The surface this nanobody covers is a sheet of strands, rich in aromatic and aliphatic side chains, with a few charged residues among them. It belongs to an alpha-glucosidase C-terminal domain-containing protein from Butyrivibrio fibrisolvens.

Target: MFAFTRSYKDSTIICIYNLSKRQQSEFDLSQILTGDEEVLFSGVNGAYQEGGDNPYARDNLDPWSFYILVR

Starting nanobody: EVQLQASGGGLVQPGGSLRLSCAASGIIFDLIQASWYRQAPGKQREVVATIFAEGDTAYQDSVEGRFTISRDMAKNTVYLQMNSLKPEDTAVYFCNAIFLLERVLNYWGQGTQVTVSS

Co-folded model of the target and the binder:
Amino acid sequence: MFAFTRSYKDSTIICIYNLSKRQQSEFDLSQILTGDEEVLFSGVNGAYQEGGDNPYARDNLDPWSFYILVR
Amino acid sequence: EVQLQASGGGLVQPGGSLRLSCAASGIIFDLIQASWYRQAPGKQREVVATIFAEGDTAYQDSVEGRFTISRDMAKNTVYLQMNSLKPEDTAVYFCNAIFLLERVLNYWGQGTQVTVSS
Repeated sequence: MFAFTRSYKDSTIICIYNLSKRQQSEFDLSQILTGDEEVLFSGVNGAYQEGGDNPYARDNLDPWSFYILVR
Repeated sequence: EVQLQASGGGLVQPGGSLRLSCAASGIIFDLIQASWYRQAPGKQREVVATIFAEGDTAYQDSVEGRFTISRDMAKNTVYLQMNSLKPEDTAVYFCNAIFLLERVLNYWGQGTQVTVSS
């Protein structure tokens, strides 16, 4: 898993990725997310979608998943 | 305003090669990621390969070692080199780019058909 942020004016873009075939469980997303961020785009098992549930409470990421959020 | 133009599909025999191109029209932009997806009949659109702004790449297991995603920043173009093609690779291929300008923007190109058949 990797994550990075980008800033634009008063907004922060948060990008979180698991781009492997294995579920990832060694990260604590509550240290990065609050649960109030809007999920703009996400992918689960390689399937793209607009929106999605904020993963802040998760202790794992599905294979081939990503989240692009804004706070 | 950005538009994505995908091209390079066609009919090819098993074991053959194709190179898909996804050209972005518009000014230089801050790319987050660019991806190729494919959709076979009756299936959901699935990711095939992704390239990030820093140059890192990731591949679906079924294509790793056979497909290569790359980017030419001077031409604002993303490529998918597809080698050792199999009938299972038959699908409509779509390029996708997510980038940051005034906000996070997401664009899809039109699909290009790839058919691998004897």

All structures and changes in binding here are computed predictions, untested by measurement. Numbering is sequential along each chain, with no antibody scheme, and residues are the binder's unless marked as the target's. Each variant is made from, and compared with, the best design so far.

Would phenylalanine in place of Leu101 and lysine in place of Val104 be a gain or a loss for binding?

Result: A predicted loss. In CDR3, Leu101 only grazes target Tyr8, but Val104 rests on target Ile13, Leu40 and Phe41. The variant cannot be placed reliably; a charge on that greasy patch is a plausible cause.

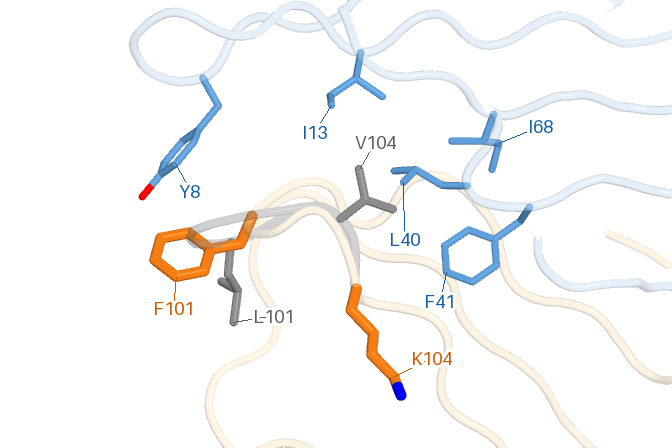
Lysine at 104 and phenylalanine at 101, overlaid on the earlier pose near target Tyr8 and Phe41, with old side chains gray, new ones orange and target residues blue. Here and below, any dashes link polar atoms that lie close in one sampled model; only those that persist from model to model count as bonds in the text.

What verdict describes the effect of serine in place of Asp30 and phenylalanine in place of Asn106?

Result: Decline, as predicted binding goes. Asp30 in CDR1 forms a salt bridge with target Arg6, and Asn106 in CDR3 hydrogen-bonds to target Tyr48. No dependable pose emerges, but serine lacks the charge and phenylalanine the polar group these contacts use.

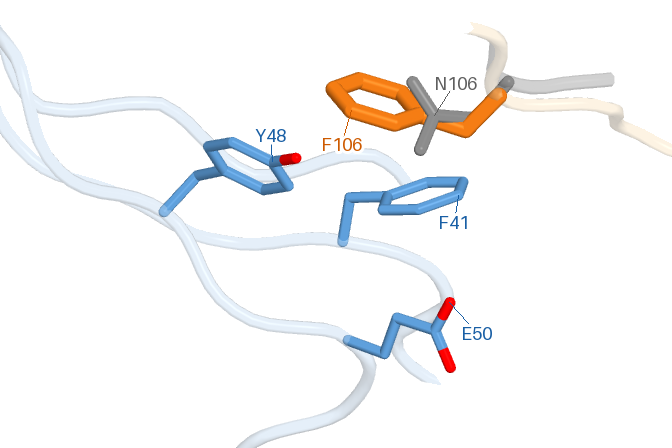
Phenylalanine in place of Asn106, with target Phe41, Tyr48 and Glu50.

Does proline in place of Ile32, with serine in place of Ala58, improve binding, or is it a liability?

Result: It is a large predicted liability, with no trustworthy pose. Ile32 in CDR1 skims the target's sheet, and Ala58 in CDR2 lies against target Leu19 and Trp64. Proline may distort CDR1, while serine brings a hydroxyl to a nonpolar spot.

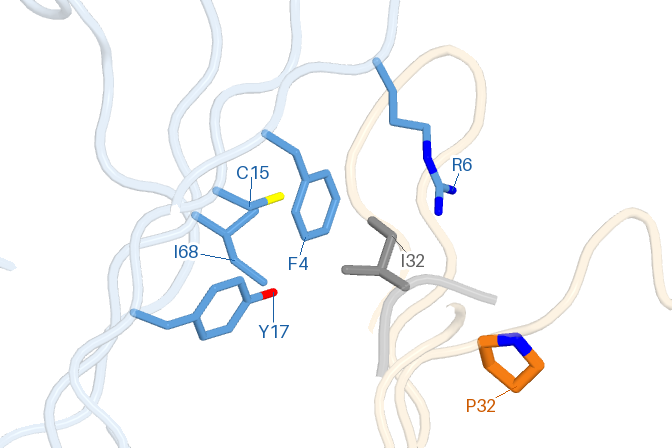
Proline in place of Ile32, overlaid on the earlier pose near target Phe4 and Tyr17.

Does binding rise with glycine in place of both Ala58 and Leu101, and aspartate in place of Asn106?

Result: Yes, predicted binding rises, and all three replacements are carried forward. Gly58 gives up most of alanine's contact, while the Gly101 backbone hydrogen-bonds to target Tyr8. Asp106 keeps the hydrogen bond to target Tyr48 and now also presses against it, despite the like charge of target Glu50. Ile98 gains contact with target Phe41 and Tyr48. The glycines may let the loops settle, but no replacement can be credited alone.

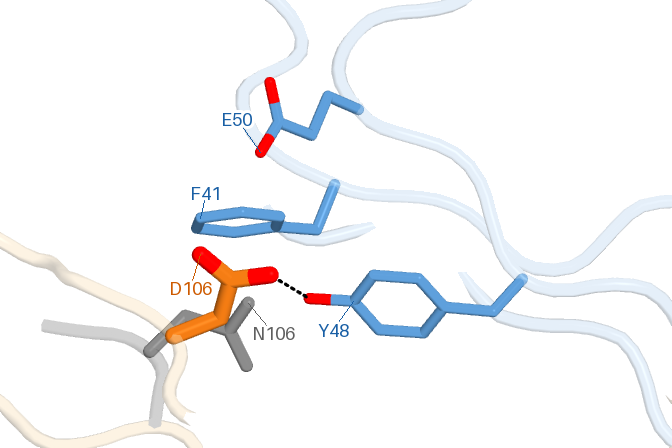
Aspartate in place of Asn106, with target Phe41, Tyr48 and Glu50.

Do leucine in place of Tyr59, phenylalanine in place of Val104 and glycine in place of Asp106 compromise recognition?

Result: Yes, predicted recognition is badly compromised, and the pose is uncertain. Tyr59 in CDR2 only brushes target Trp64. More likely, phenylalanine crowds the patch that valine fits, or glycine sacrifices the hold on target Tyr48.

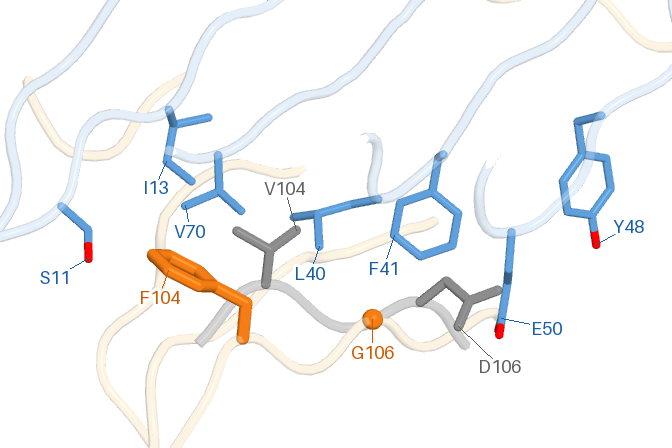
Phenylalanine at 104 and glycine at 106, with target Ile13, Phe41 and Tyr48.

Is binding enhanced by glutamate in place of both Gln33 and Asp106?

Result: No, it is predicted to be greatly diminished. Gln33 in CDR1 hydrogen-bonds to target Tyr17, as Asp106 does to target Tyr48. Without a reliable pose, we can only suspect that charge suits position 33 poorly, or that the longer acid overreaches at 106.

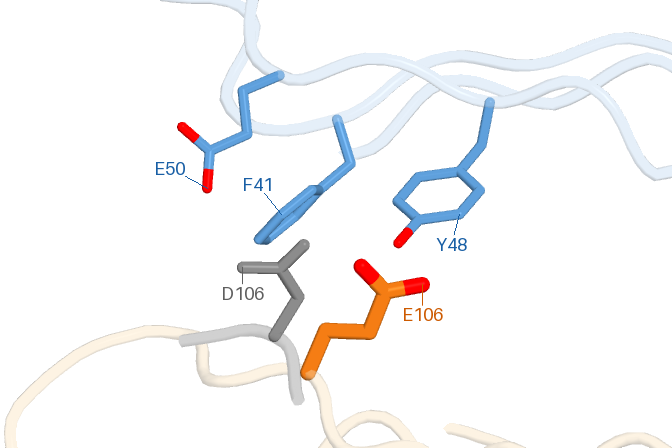
Glutamate in place of Asp106, with target Phe41, Tyr48 and Glu50.

Would serine in place of Asp30 and tyrosine in place of Glu102 be a gain or a loss?

Result: A large predicted loss. Glu102 in CDR3 hardly reaches target Tyr8 and Lys9, and the variant finds no convincing placement. Removing the Asp30 salt bridge to target Arg6 again accompanies a decline, though again alongside another replacement.

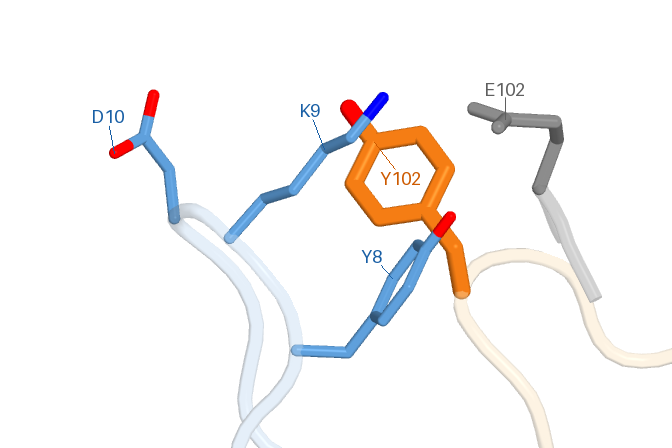
Tyrosine in place of Glu102, overlaid on the earlier pose near target Tyr8 and Lys9.

What follows from phenylalanine in place of Leu31 and glutamate in place of Asp56?

Result: Decline, by prediction. Two faint contacts become firmer: the Phe31 backbone hydrogen-bonds to target Arg6, and Glu56 in CDR2 leans on target Phe2. Thr50 leaves target Trp64, but the contacts do not clearly explain the drop.

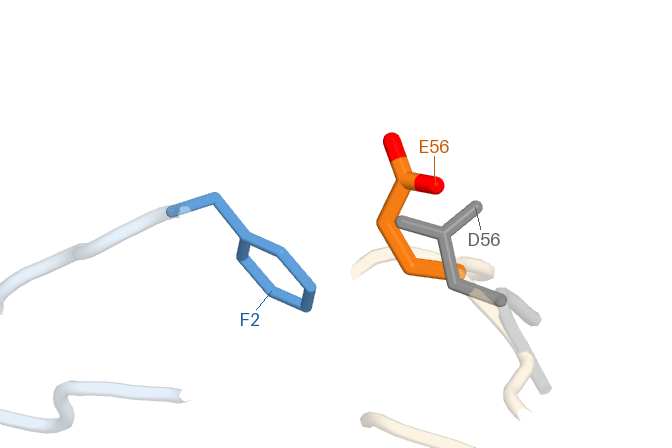
Glutamate in place of Asp56, with target Phe2.

Does leucine in place of Phe52, with arginine in place of Glu102, improve binding, or is it a liability?

Result: It greatly improves predicted binding, and both replacements are kept. Leu52 in CDR2 retains target Tyr17 and Leu19 and adds target Phe4. Gln33 now nestles against target Tyr17 and Phe66, and Glu54 gains a salt bridge to target Arg6. The smaller leucine may seat CDR2 better. Arg102 sits near the like charge of target Lys9, hardly an obvious benefit, though its effect is not isolated.

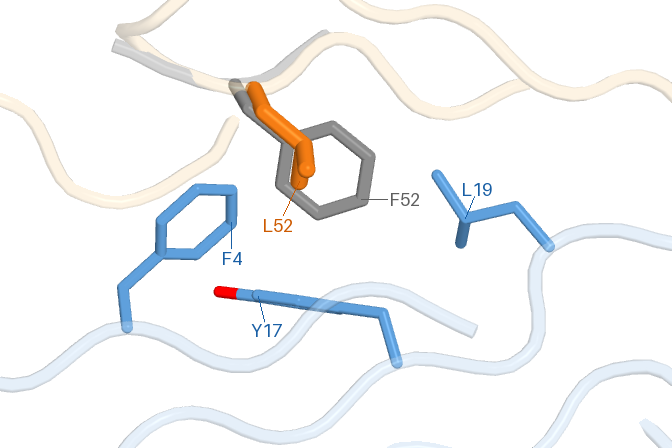
Leucine in place of Phe52, with target Phe4, Tyr17 and Leu19.

Does binding rise with leucine in place of Ile32, aspartate in place of Gln33 and histidine in place of Asp56?

Result: No, it is predicted to fall steeply. Leu32 loses isoleucine's light contacts, while His56 still meets target Phe2. Asp33 keeps the hydrogen bond to target Tyr17 but misses target Phe66, perhaps because it is shorter.

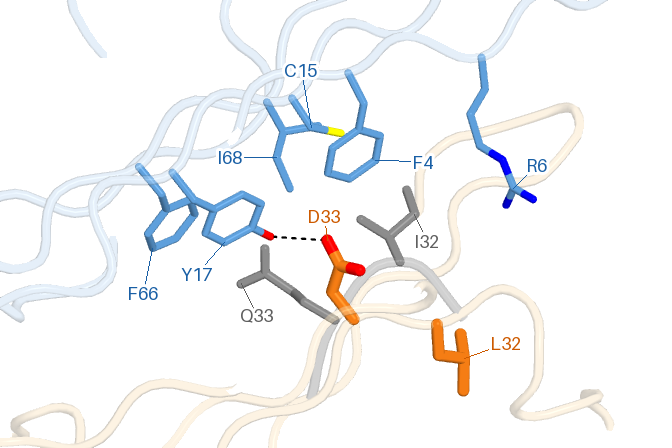
Aspartate at 33 and leucine at 32, with target Tyr17 and Phe66.

Do aspartate in place of Gln33 and tyrosine in place of Leu105 compromise recognition?

Result: Yes, severely in the prediction, which offers no firm pose. Leu105 in CDR3 only skims target Phe41, so suspicion falls more on losing glutamine's fit against target Tyr17 and Phe66.

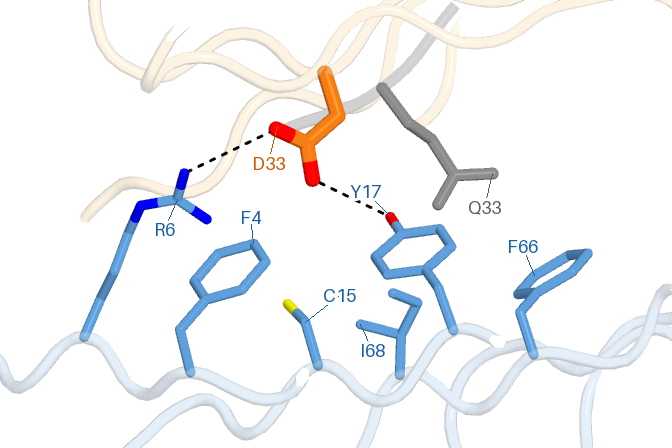
Aspartate in place of Gln33, with target Tyr17 and Phe66.

Is binding enhanced by serine in place of Ile98 and phenylalanine in place of Leu100?

Result: No, modelled binding is much diminished. In CDR3, Ile98 lies on target Phe41 and Tyr48, and Leu100 against target Arg6. The new pose is unresolved; serine may leave the rings uncovered, and phenylalanine may be too bulky.

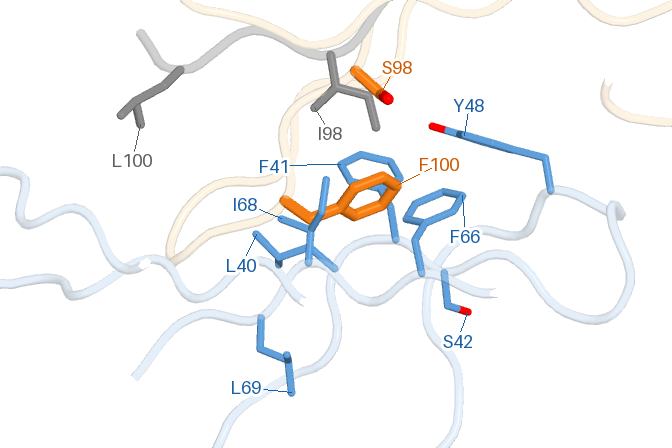
Phenylalanine at 100 and serine at 98, overlaid on the earlier pose with target Phe41 and Tyr48.

Would asparagine in place of Gln33, tyrosine in place of Leu105 and threonine in place of Asp106 be a gain or a loss?

Result: A predicted loss. Asn33 holds target Tyr17 but not target Phe66, suggesting that length matters even without a charge. Tyr105 makes no lasting contact, Thr106 lacks the hydrogen bond to target Tyr48, and the Glu54 salt bridge disappears.

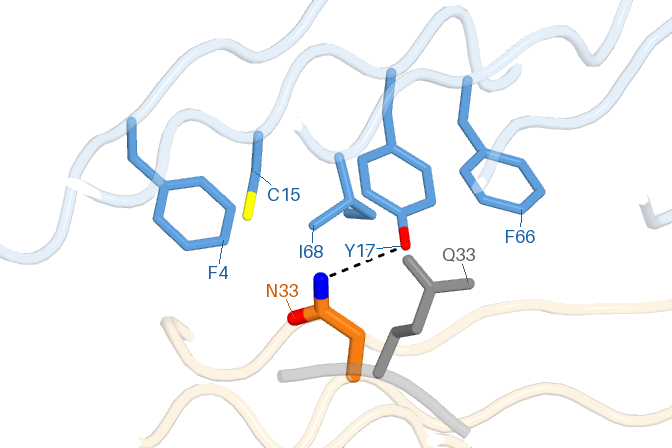
Asparagine in place of Gln33, with target Tyr17 and Phe66.

Which word sums up serine in place of both Thr57 and Ile98, with isoleucine in place of Leu105?

Result: Decline, predicted to be large. Position 57 still just brushes target Leu19, and Ile105 has no consistent partner. Ser98 forfeits isoleucine's packing against target Phe41 and Tyr48, the likeliest cause, and Gln33 loses its hydrogen bond.

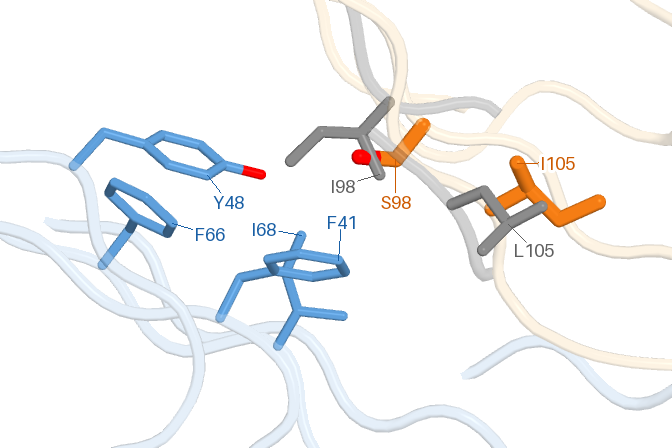
Serine at 98 and isoleucine at 105, with target Phe41 and Tyr48.

Does serine in place of Ala53, with histidine in place of Asp56, improve binding, or is it a liability?

Result: Neither; it is predicted to be about neutral and is not kept. Ser53 in CDR2 gains a hydrogen bond to target Arg6 as Glu54 loses its salt bridge there, and His56 leaves target Phe2. These changes may roughly cancel.

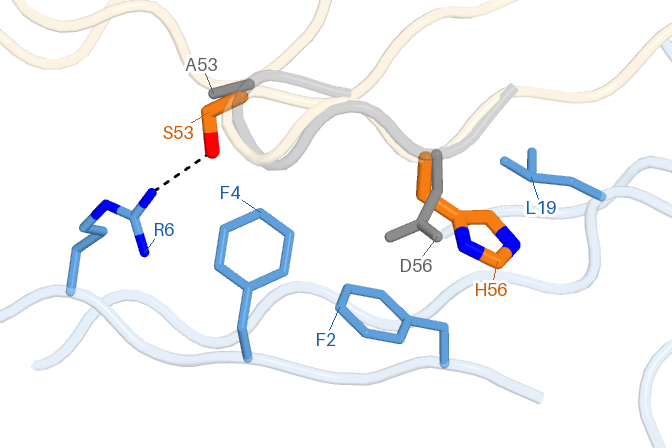
Histidine at 56 and serine at 53, with target Phe2, Arg6 and Leu19.

Does binding rise with phenylalanine in place of Leu52, alanine in place of Gly58 and glutamate in place of Arg102?

Result: No, computed binding falls sharply with these starting residues restored. Ala58 meets target Leu19, and Glu102 removes the like charge near target Lys9. But Phe52 trades target Phe4 for target Phe2, and Gln33 loses its aromatic packing, consistent with leucine allowing a closer fit.

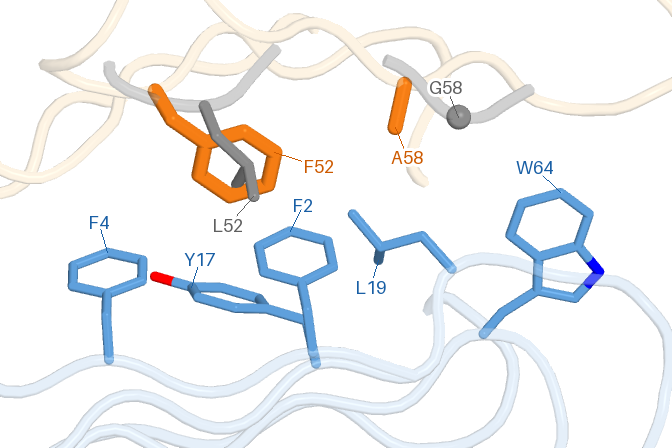
Phenylalanine at 52 and alanine at 58, with target Phe2, Phe4 and Leu19.

Do glutamine in place of Val104 and tryptophan in place of Asp106 compromise recognition?

Result: Yes, recognition is expected to suffer greatly. Gln104 abandons valine's hydrophobic patch. Trp106 reaches target Phe66 but drops the hydrogen bond to target Tyr48. Its bulk may shift the binder, since framework Val47 loses its backbone hydrogen bond with target Gly46.

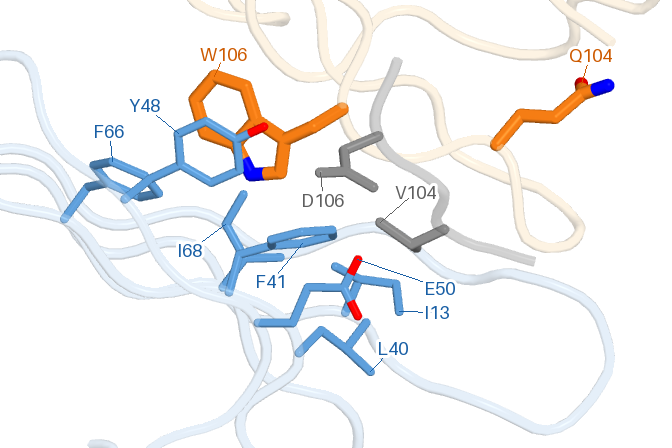
Tryptophan at 106 and glutamine at 104, with target Ile13, Phe41 and Tyr48.

Is binding enhanced by valine in place of Thr50 and lysine in place of Asp106?

Result: No, predicted binding is far weaker. Val50 in CDR2 touches target Leu19 as threonine does. Lysine might seem a natural partner for target Glu50, yet no salt bridge appears. The hydrogen bond to target Tyr48 vanishes, and Asn96 and Ile98 leave that ring, which probably explains the cost.

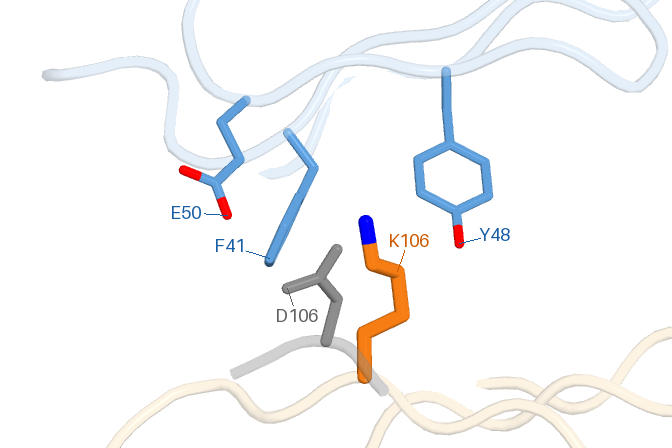
Lysine in place of Asp106, with target Phe41, Tyr48 and Glu50.

Would arginine in place of both Ile32 and Leu100 be a gain or a loss?

Result: A large predicted loss. Both original side chains lie by target Arg6, so arginines could bring repulsion and crowding, although there is no credible pose to show it.

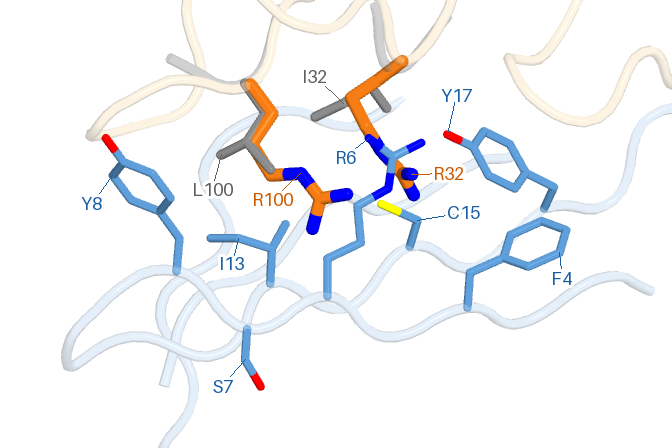
Arginines at 32 and 100, overlaid on the earlier pose near target Arg6, Tyr8 and Tyr17.

The best design overall carries Leu52, Gly58, Gly101, Arg102 and Asp106. It is predicted to bind far better than the start, with moderate confidence in its modelled interface.

Final nanobody: EVQLQASGGGLVQPGGSLRLSCAASGIIFDLIQASWYRQAPGKQREVVATILAEGDTGYQDSVEGRFTISRDMAKNTVYLQMNSLKPEDTAVYFCNAIFLGRRVLDYWGQGTQVTVSS

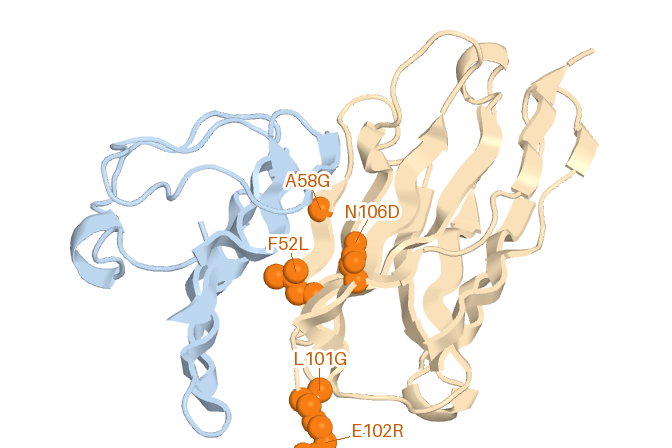
The final complex, target pale blue and binder pale orange, with side chains that differ from the start as orange spheres.

What, then, does this target want? Because the replacements come in groups, lessons about single positions are inferences. The predictions favor aliphatic side chains on its hydrophobic sheet: Leu52 against target Phe4, Tyr17 and Leu19, Ile98 against target Phe41 and Tyr48, and Val104 against target Ile13, Leu40 and Phe41. They also favor polar side chains that both pack and hydrogen-bond, with Gln33 spanning target Tyr17 and Phe66, and Asp106 on target Tyr48.

Around these, the favored designs offer target Arg6 an acidic partner, accept glycine at 58 and 101, and keep framework Tyr37 and Trp108 on target Tyr48 and Val47 on target Gly46 and Trp64. The predictions argue against shortening or charging position 33, putting polar residues at 98 or 104, surrendering the hydrogen bond at 106, and placing positive charge beside target Arg6.